# An antibody Fv against a DUF4325 protein

The starting design is an antibody Fv set against a mostly helical face of a DUF4325 domain-containing protein from Bacteroidota. All structures and binding effects here are model predictions, not experimental findings.

Target sequence: MQPQEISIKALIGSPYATDANDGELLYRHLALHTAENRTVEVSFEGLELVTPAFTNASFGRLILEGGVEDFELLVREVGISTPWRALLVETKKNAQRQREERTLGEQ

Starting design: VH: EVKLEESGGGLVQPGGSMKLSCVASGFTSSVYAINWVRQSPEKGLEWVAEIFLEKYSSVTYYAESVKGRFTISSDKSKRSVYLQMNNLRAEDTGIYFCSLDIAEFEYWGQGTLVTVSS VL: QAVVTQESALTTSPGETVTLTCRSSTGAGIGSPGLNWVQEKPDHLFTGLIGGTSNRIPGVPARFSGSLIGDKAALTITGAQTDDEAIYFCALALSKGVVFGGGTKLTVL

The predicted pose of the binder on its target:
Amino acid sequence: MQPQEISIKALIGSPYATDANDGELLYRHLALHTAENRTVEVSFEGLELVTPAFTNASFGRLILEGGVEDFELLVREVGISTPWRALLVETKKNAQRQREERTLGEQ
Amino acid sequence: EVKLEESGGGLVQPGGSMKLSCVASGFTSSVYAINWVRQSPEKGLEWVAEIFLEKYSSVTYYAESVKGRFTISSDKSKRSVYLQMNNLRAEDTGIYFCSLDIAEFEYWGQGTLVTVSS
Amino acid sequence: QAVVTQESALTTSPGETVTLTCRSSTGAGIGSPGLNWVQEKPDHLFTGLIGGTSNRIPGVPARFSGSLIGDKAALTITGAQTDDEAIYFCALALSKGVVFGGGTKLTVL
Repeated sequence: MQPQEISIKALIGSPYATDANDGELLYRHLALHTAENRTVEVSFEGLELVTPAFTNASFGRLILEGGVEDFELLVREVGISTPWRALLVETKKNAQRQREERTLGEQ
Repeated sequence: EVKLEESGGGLVQPGGSMKLSCVASGFTSSVYAINWVRQSPEKGLEWVAEIFLEKYSSVTYYAESVKGRFTISSDKSKRSVYLQMNNLRAEDTGIYFCSLDIAEFEYWGQGTLVTVSS
Repeated sequence: QAVVTQESALTTSPGETVTLTCRSSTGAGIGSPGLNWVQEKPDHLFTGLIGGTSNRIPGVPARFSGSLIGDKAALTITGAQTDDEAIYFCALALSKGVVFGGGTKLTVL
């Protein structure tokens, strides 16, 4: 299988990655790849605004379901500028913390 | 080999109901999507409904033309997806296909004919 | 709502290269993983050809390829065969569901 590259701008048809519905769209395409244990590159090129609503519904949801270690193995972010990198780091930390709280509550 | 088989089509009167089935096999993913698509001479290919199946939940989507009348559902243990069609109308006549989306590759069944006529 | 536009008909000859295009009125879905090409042959036989804009589905002949040309998605058949005479649809998986183009009838003479 060849690696897939997803352009966020092309996927959502906008430089504004601000909507949870668009985040869910990204999540669905990522989940189809990660469920097959396939690597995927996600490009932030051309984005003018990114918000927690978008990143939580996409990257955060995937980490909540599968954990940050599997996410880092399969999903590679490219073309990301400093403010969006900082936002993504916070998204990952929050999602992993939520996942760990779920697991501890079930033990 | 991925295979899809639709069933349940036939002749029905306007206002009637019908349930279509789609059995999808030949793959192992627990995350996939099934779409119902219909074809008619008047409208060509028309997307009807989607169920996105993930490990712990599912999400459904409907075309505006069928919302409130059609319900898509699944039985993951049987790799089956169903389309319950209520309050059928002449414009619902067509060949209904299920398509399977795994890893962004789409596979199609052979279709089942639904005829709504008085 | 995005509208997906394709050529209504194209004619080619055996051995020629032909390119079909697909355009989204909003730009959404073009160049995305949810962009697919599907072939319809007589008796309503649908076969997926290309997923994710450019990835050939297993079993599809190598003469079929998907790409981007400007703001359009493209399906190219390199060395068309008489058996390629069919209707070709593009489909975009968007937030509100899947949108199909009207299909391109390809004639191979």

H: and L: mark the binder's heavy and light chains, and unprefixed residues are the target's. Numbering is sequential along each chain, not an antibody scheme.

H:E50 forms a salt bridge with R28, while H:V31 and H:F52 cover A31, A35 and L32. H:S29 hydrogen-bonds to E36, and H:E104 to H29. L:S32 and L:P33 rest against L11. The starting design is the first lead.

## Design 1

Q: What does L:G31->D + L:P33->F do?

A: Predicted affinity is far lower, and no reliable pose emerges. In CDR-L1, L:G31 has no stable contact, while L:P33 nestles against I6, L11 and H29. Phenylalanine may be too bulky there, or replacing glycine and proline may reshape the loop.

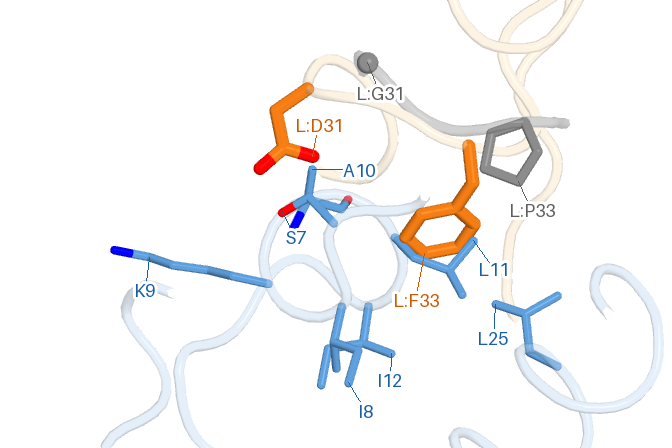
L:G31->D + L:P33->F overlaid on the earlier pose near A10, L11 and I12, with old side chains gray, new ones orange and target residues blue. Throughout, dashed lines are the polar contacts of just the one model drawn; the text follows the consensus of the predictions, so the two can differ.

## Design 2

Q: How does H:E54->D + L:S95->D fare?

A: It ranks far lower, without a dependable pose. H:E54 in CDR-H2 hydrogen-bonds to Y27 and pairs with R61, which the shorter aspartate might not reach. L:S95 in CDR-L3 hydrogen-bonds to D22, so aspartate there could turn attraction into repulsion.

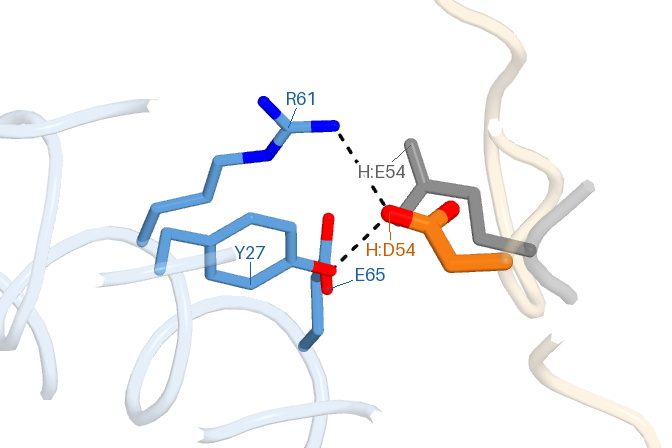
H:E54->D with Y27, R61 and E65.

## Design 3

Q: What follows from H:Y32->N + L:G52->P?

A: The calculation strongly disfavors it and cannot place the Fv confidently. H:Y32 in CDR-H1 only grazes L32, and L:G52 in CDR-L2 only grazes Q4. Such faint contacts do not explain the loss, though proline might distort its loop.

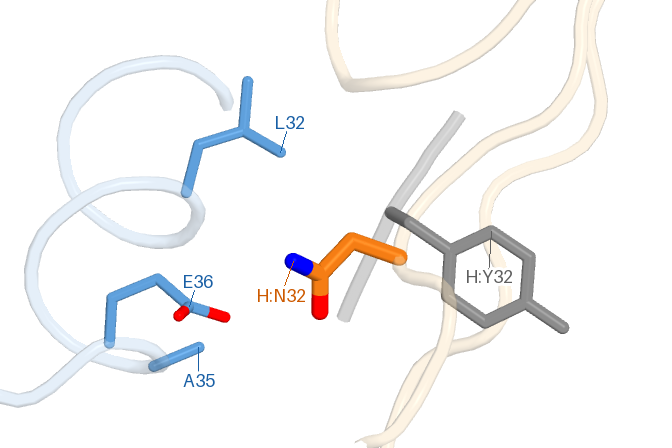
H:Y32->N overlaid on the earlier pose near L32, A35 and E36.

## Design 4

Q: Where does H:E54->R + L:L94->Y rank?

A: About level with the current lead, which stays. H:R54 lies against Y27 but trades the R61 salt bridge for a like-charge encounter. L:Y94 in CDR-L3 merely brushes L25, much as leucine did. New contacts elsewhere, including an H:D101 salt bridge to R28, may compensate.

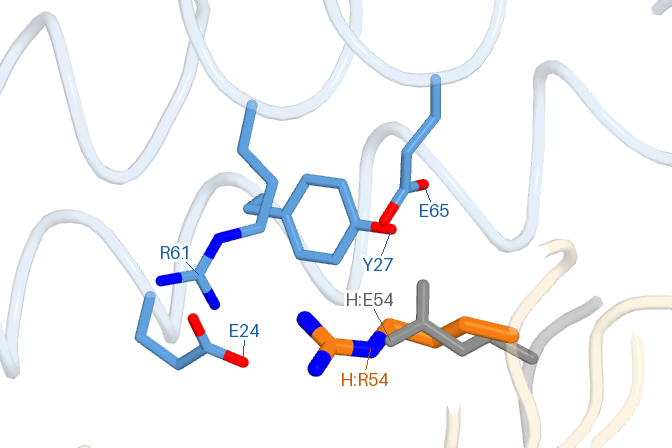
H:E54->R with E24, Y27, R61 and E65.

## Design 5

Q: What is the effect of H:I102->R + L:A93->W?

A: Predicted affinity is much higher, and this becomes the current lead. H:I102 in CDR-H3 had no lasting contact, whereas arginine forms a salt bridge with E36. In CDR-L3, alanine only skimmed L25 and H29, while tryptophan lies against R28, an aromatic ring being a good partner for arginine. H:D101 also pairs with R28. Either swap, or both, could supply the gain.

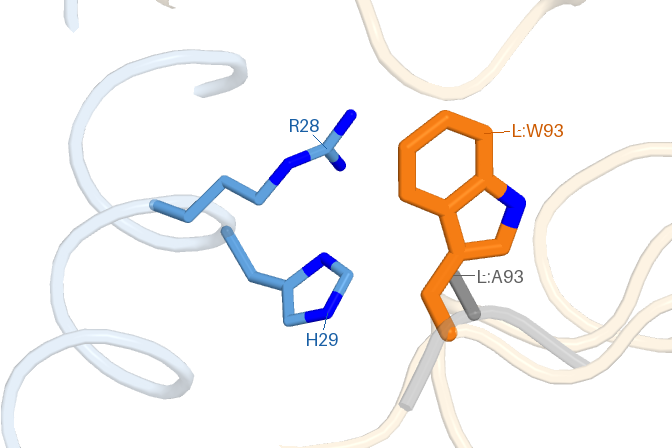
L:A93->W with R28 and H29.

## Design 6

Q: How does H:Y56->K + L:S95->P compare?

A: It scores far below the current lead, with its pose unresolved. H:Y56 in CDR-H2 has no stable contact to lose. L:S95 sits against N21 and hydrogen-bonds to D22. Proline cannot donate that bond and may also bend the loop.

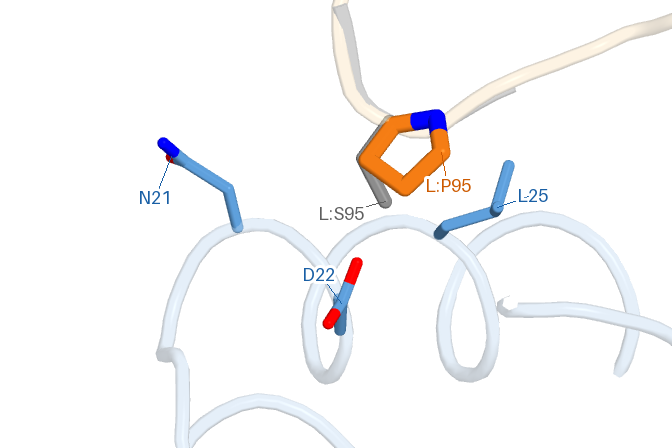
L:S95->P overlaid on the earlier pose near N21, D22 and L25.

## Design 7

Q: What happens with H:D101->I + L:S95->P?

A: The pair is predicted to be strongly deleterious, and no trustworthy pose results. Isoleucine cannot keep the salt bridge from H:D101 in CDR-H3 to R28, and proline again removes the hydroxyl facing D22. The shared proline is suspect, but neither swap is isolated.

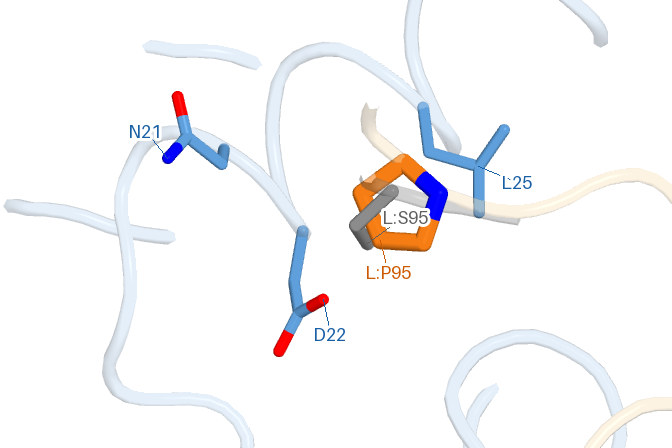
L:S95->P superimposed on the earlier pose beside N21, D22 and L25.

## Design 8

Q: What comes of L:T26->L + L:G34->S?

A: It ranks far below the current lead. In CDR-L1, L:T26 grazed G13, and leucine finds no stable partner. L:S34 brushes H29, as glycine did, and also L11. Elsewhere, H:D101 loses R28 and H:E104 loses H29, while H:Y61 and L:W93 gain contacts with those residues. These exchanges do not clearly explain the drop.

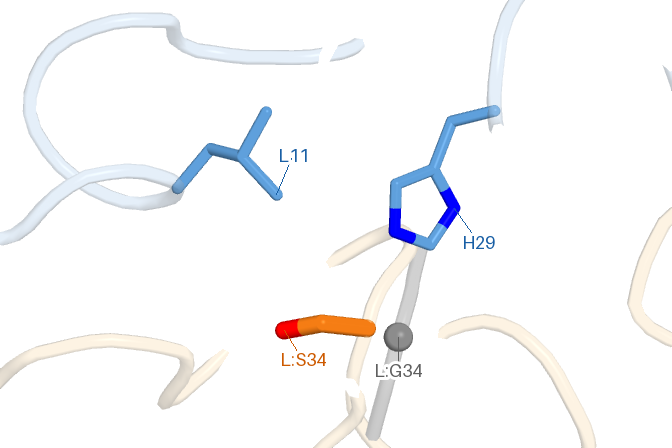
L:G34->S with L11 and H29.

## Design 9

Q: How does the calculation treat H:F52->L + L:S95->L?

A: It is heavily disfavored, leaving the pose uncertain. The H:F52 ring in CDR-H2 covers R28, A31 and L32, which leucine may do less well. L:L95 would put a greasy side chain beside polar N21 and D22.

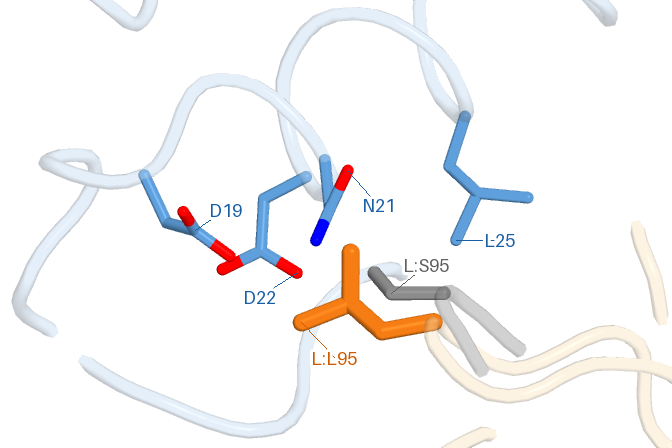
L:S95->L overlaid on the earlier pose near D19, N21, D22 and L25.

## Design 10

Q: What does H:E54->G + L:G97->N change?

A: It is predicted to be roughly neutral, so the current lead stays. Glycine gives up Y27 and R61, and L:N97 in CDR-L3 is as disengaged as its predecessor. The pose shifts, with H:F52 reaching Y27 and H:S57 bonding to R61, perhaps covering for the glutamate. L:S95 loses N21 and D22, so those contacts appear dispensable in this pose.

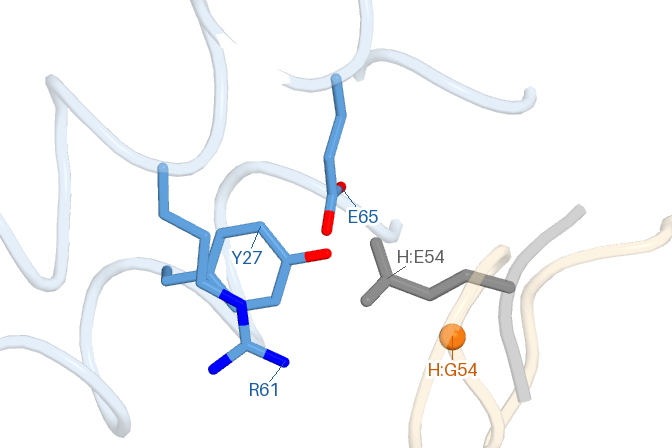
H:E54->G with Y27, R61 and E65.

## Design 11

Q: Where does H:E104->S + L:S95->P land?

A: Far below the current lead, with no convincing pose. H:E104 in CDR-H3 hydrogen-bonds to H29 and lies against H33, and serine may be too short for either. With L:S95->P present again, the cost of H:E104->S is unknown.

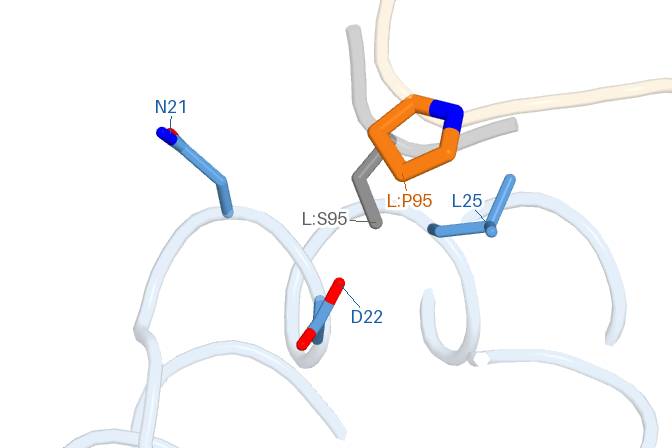
L:S95->P with N21, D22 and L25.

## Design 12

Q: What results from L:S32->P + L:L94->I?

A: Predicted affinity is about unchanged, and neither swap is kept. L:S32 rested on L11, whereas proline meets E5 and S7, with a backbone hydrogen bond to S7. L:I94 loses leucine's slight touch on L11 and L25. CDR-L1 seems to exchange one foothold for another.

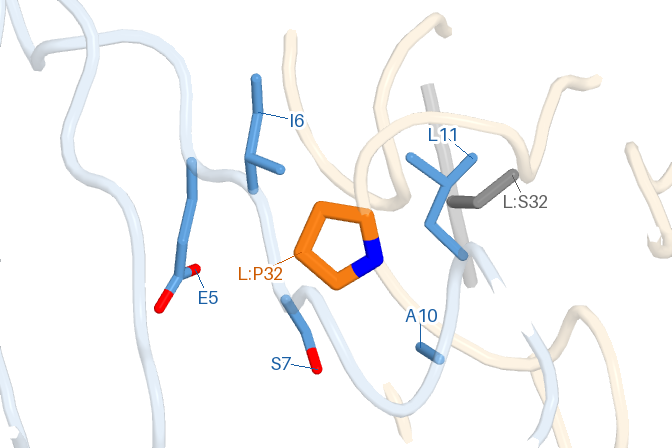
L:S32->P with E5, I6, S7, A10 and L11.

## Design 13

Q: How does H:F52->S + H:E104->V perform?

A: It ranks much lower and yields no reliable pose. Serine removes the ring covering R28, A31 and L32, and valine cannot hydrogen-bond to H29. Both losses could matter, and here the drop comes with L:S95 intact.

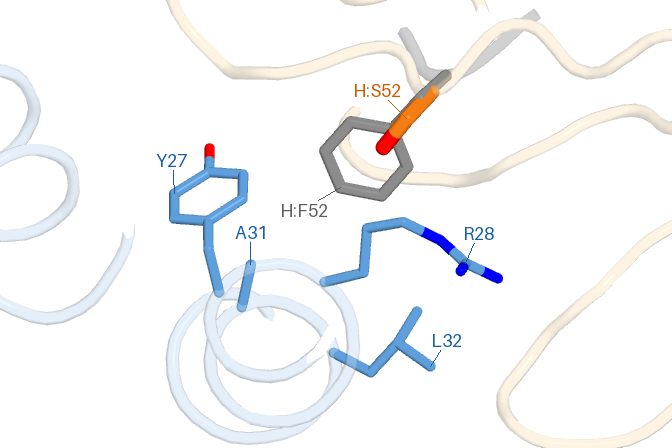
H:F52->S with Y27, R28, A31 and L32.

## Design 14

Q: What is predicted for H:E50->N + L:S95->G?

A: Much lower affinity, with no settled pose. Neutral asparagine cannot keep the salt bridge from H:E50 in CDR-H2 to R28. Glycine removes the side chain facing N21 and D22 and may loosen CDR-L3.

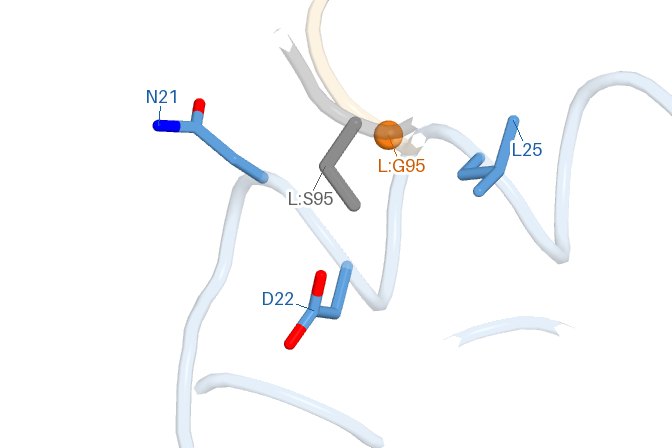
L:S95->G overlaid on the earlier pose near N21, D22 and L25.

## Design 15

Q: What does H:D101->I + H:A103->L bring?

A: The calculation strongly favors it, making it the current lead. H:I101 gives up the R28 salt bridge and only grazes L32. H:A103 touched E36 and bonded to R38 through its backbone, while the larger leucine rests against H33, E36 and R38, plausibly burying more surface. H:Y61 now bonds to R28, and H:E104 bonds to H33 in place of H29.

Neither swap earns the credit alone. Since H:D101->I is tolerated here, the drop in design 7 more likely reflects L:S95->P.

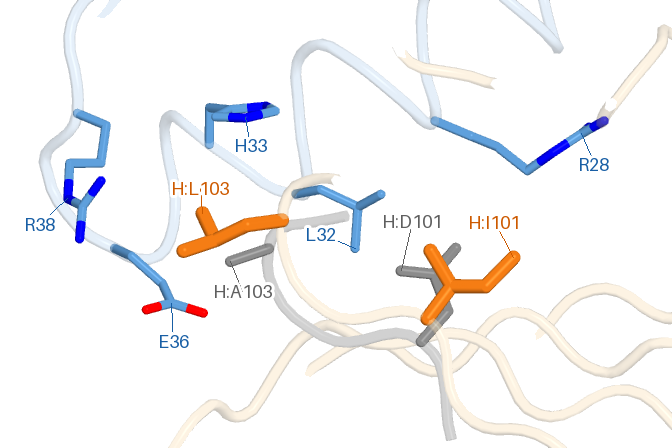
H:D101->I + H:A103->L with R28, L32, H33, E36 and R38.

## What this target wants

Design 15 is the best overall, with a confidently modelled interface and predicted affinity far above the start. It carries H:D101->I + H:I102->R + H:A103->L + L:A93->W.

Final design: VH: EVKLEESGGGLVQPGGSMKLSCVASGFTSSVYAINWVRQSPEKGLEWVAEIFLEKYSSVTYYAESVKGRFTISSDKSKRSVYLQMNNLRAEDTGIYFCSLIRLEFEYWGQGTLVTVSS VL: QAVVTQESALTTSPGETVTLTCRSSTGAGIGSPGLNWVQEKPDHLFTGLIGGTSNRIPGVPARFSGSLIGDKAALTITGAQTDDEAIYFCALWLSKGVVFGGGTKLTVL

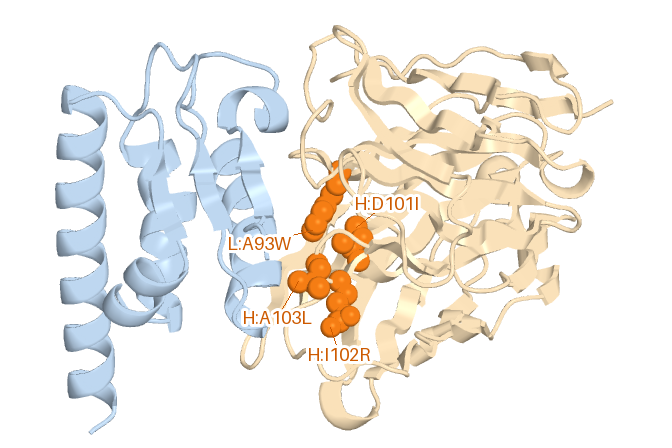
The whole final complex, with the target pale blue, the binder pale orange and side chains that differ from the start as orange spheres.

The predictions favor a binder that grips the helix from R28 to E36. Around R28, that means an acid at H:E50 and aromatic rings at H:F52, H:Y61 and L:W93. At the helix's end, they favor a positive charge at H:R102 facing E36 and a bulky aliphatic side chain at H:L103, with H:E104 offering a hydrogen bond to H33. These preferences are inferred from contacts and paired swaps.

Small, polar L:S95 appears worth keeping beside N21 and D22: every design with aspartate, proline, leucine or glycine there ranks far lower, though its bond to D22 may not be the whole reason. The calculations also caution against shrinking H:F52, neutralizing H:E50, or replacing L:P33 and the glycines of CDR-L1 and CDR-L2. H:E54, L:S32, L:L94 and L:G97 look more forgiving, but the swaps tried there bring no clear predicted gain.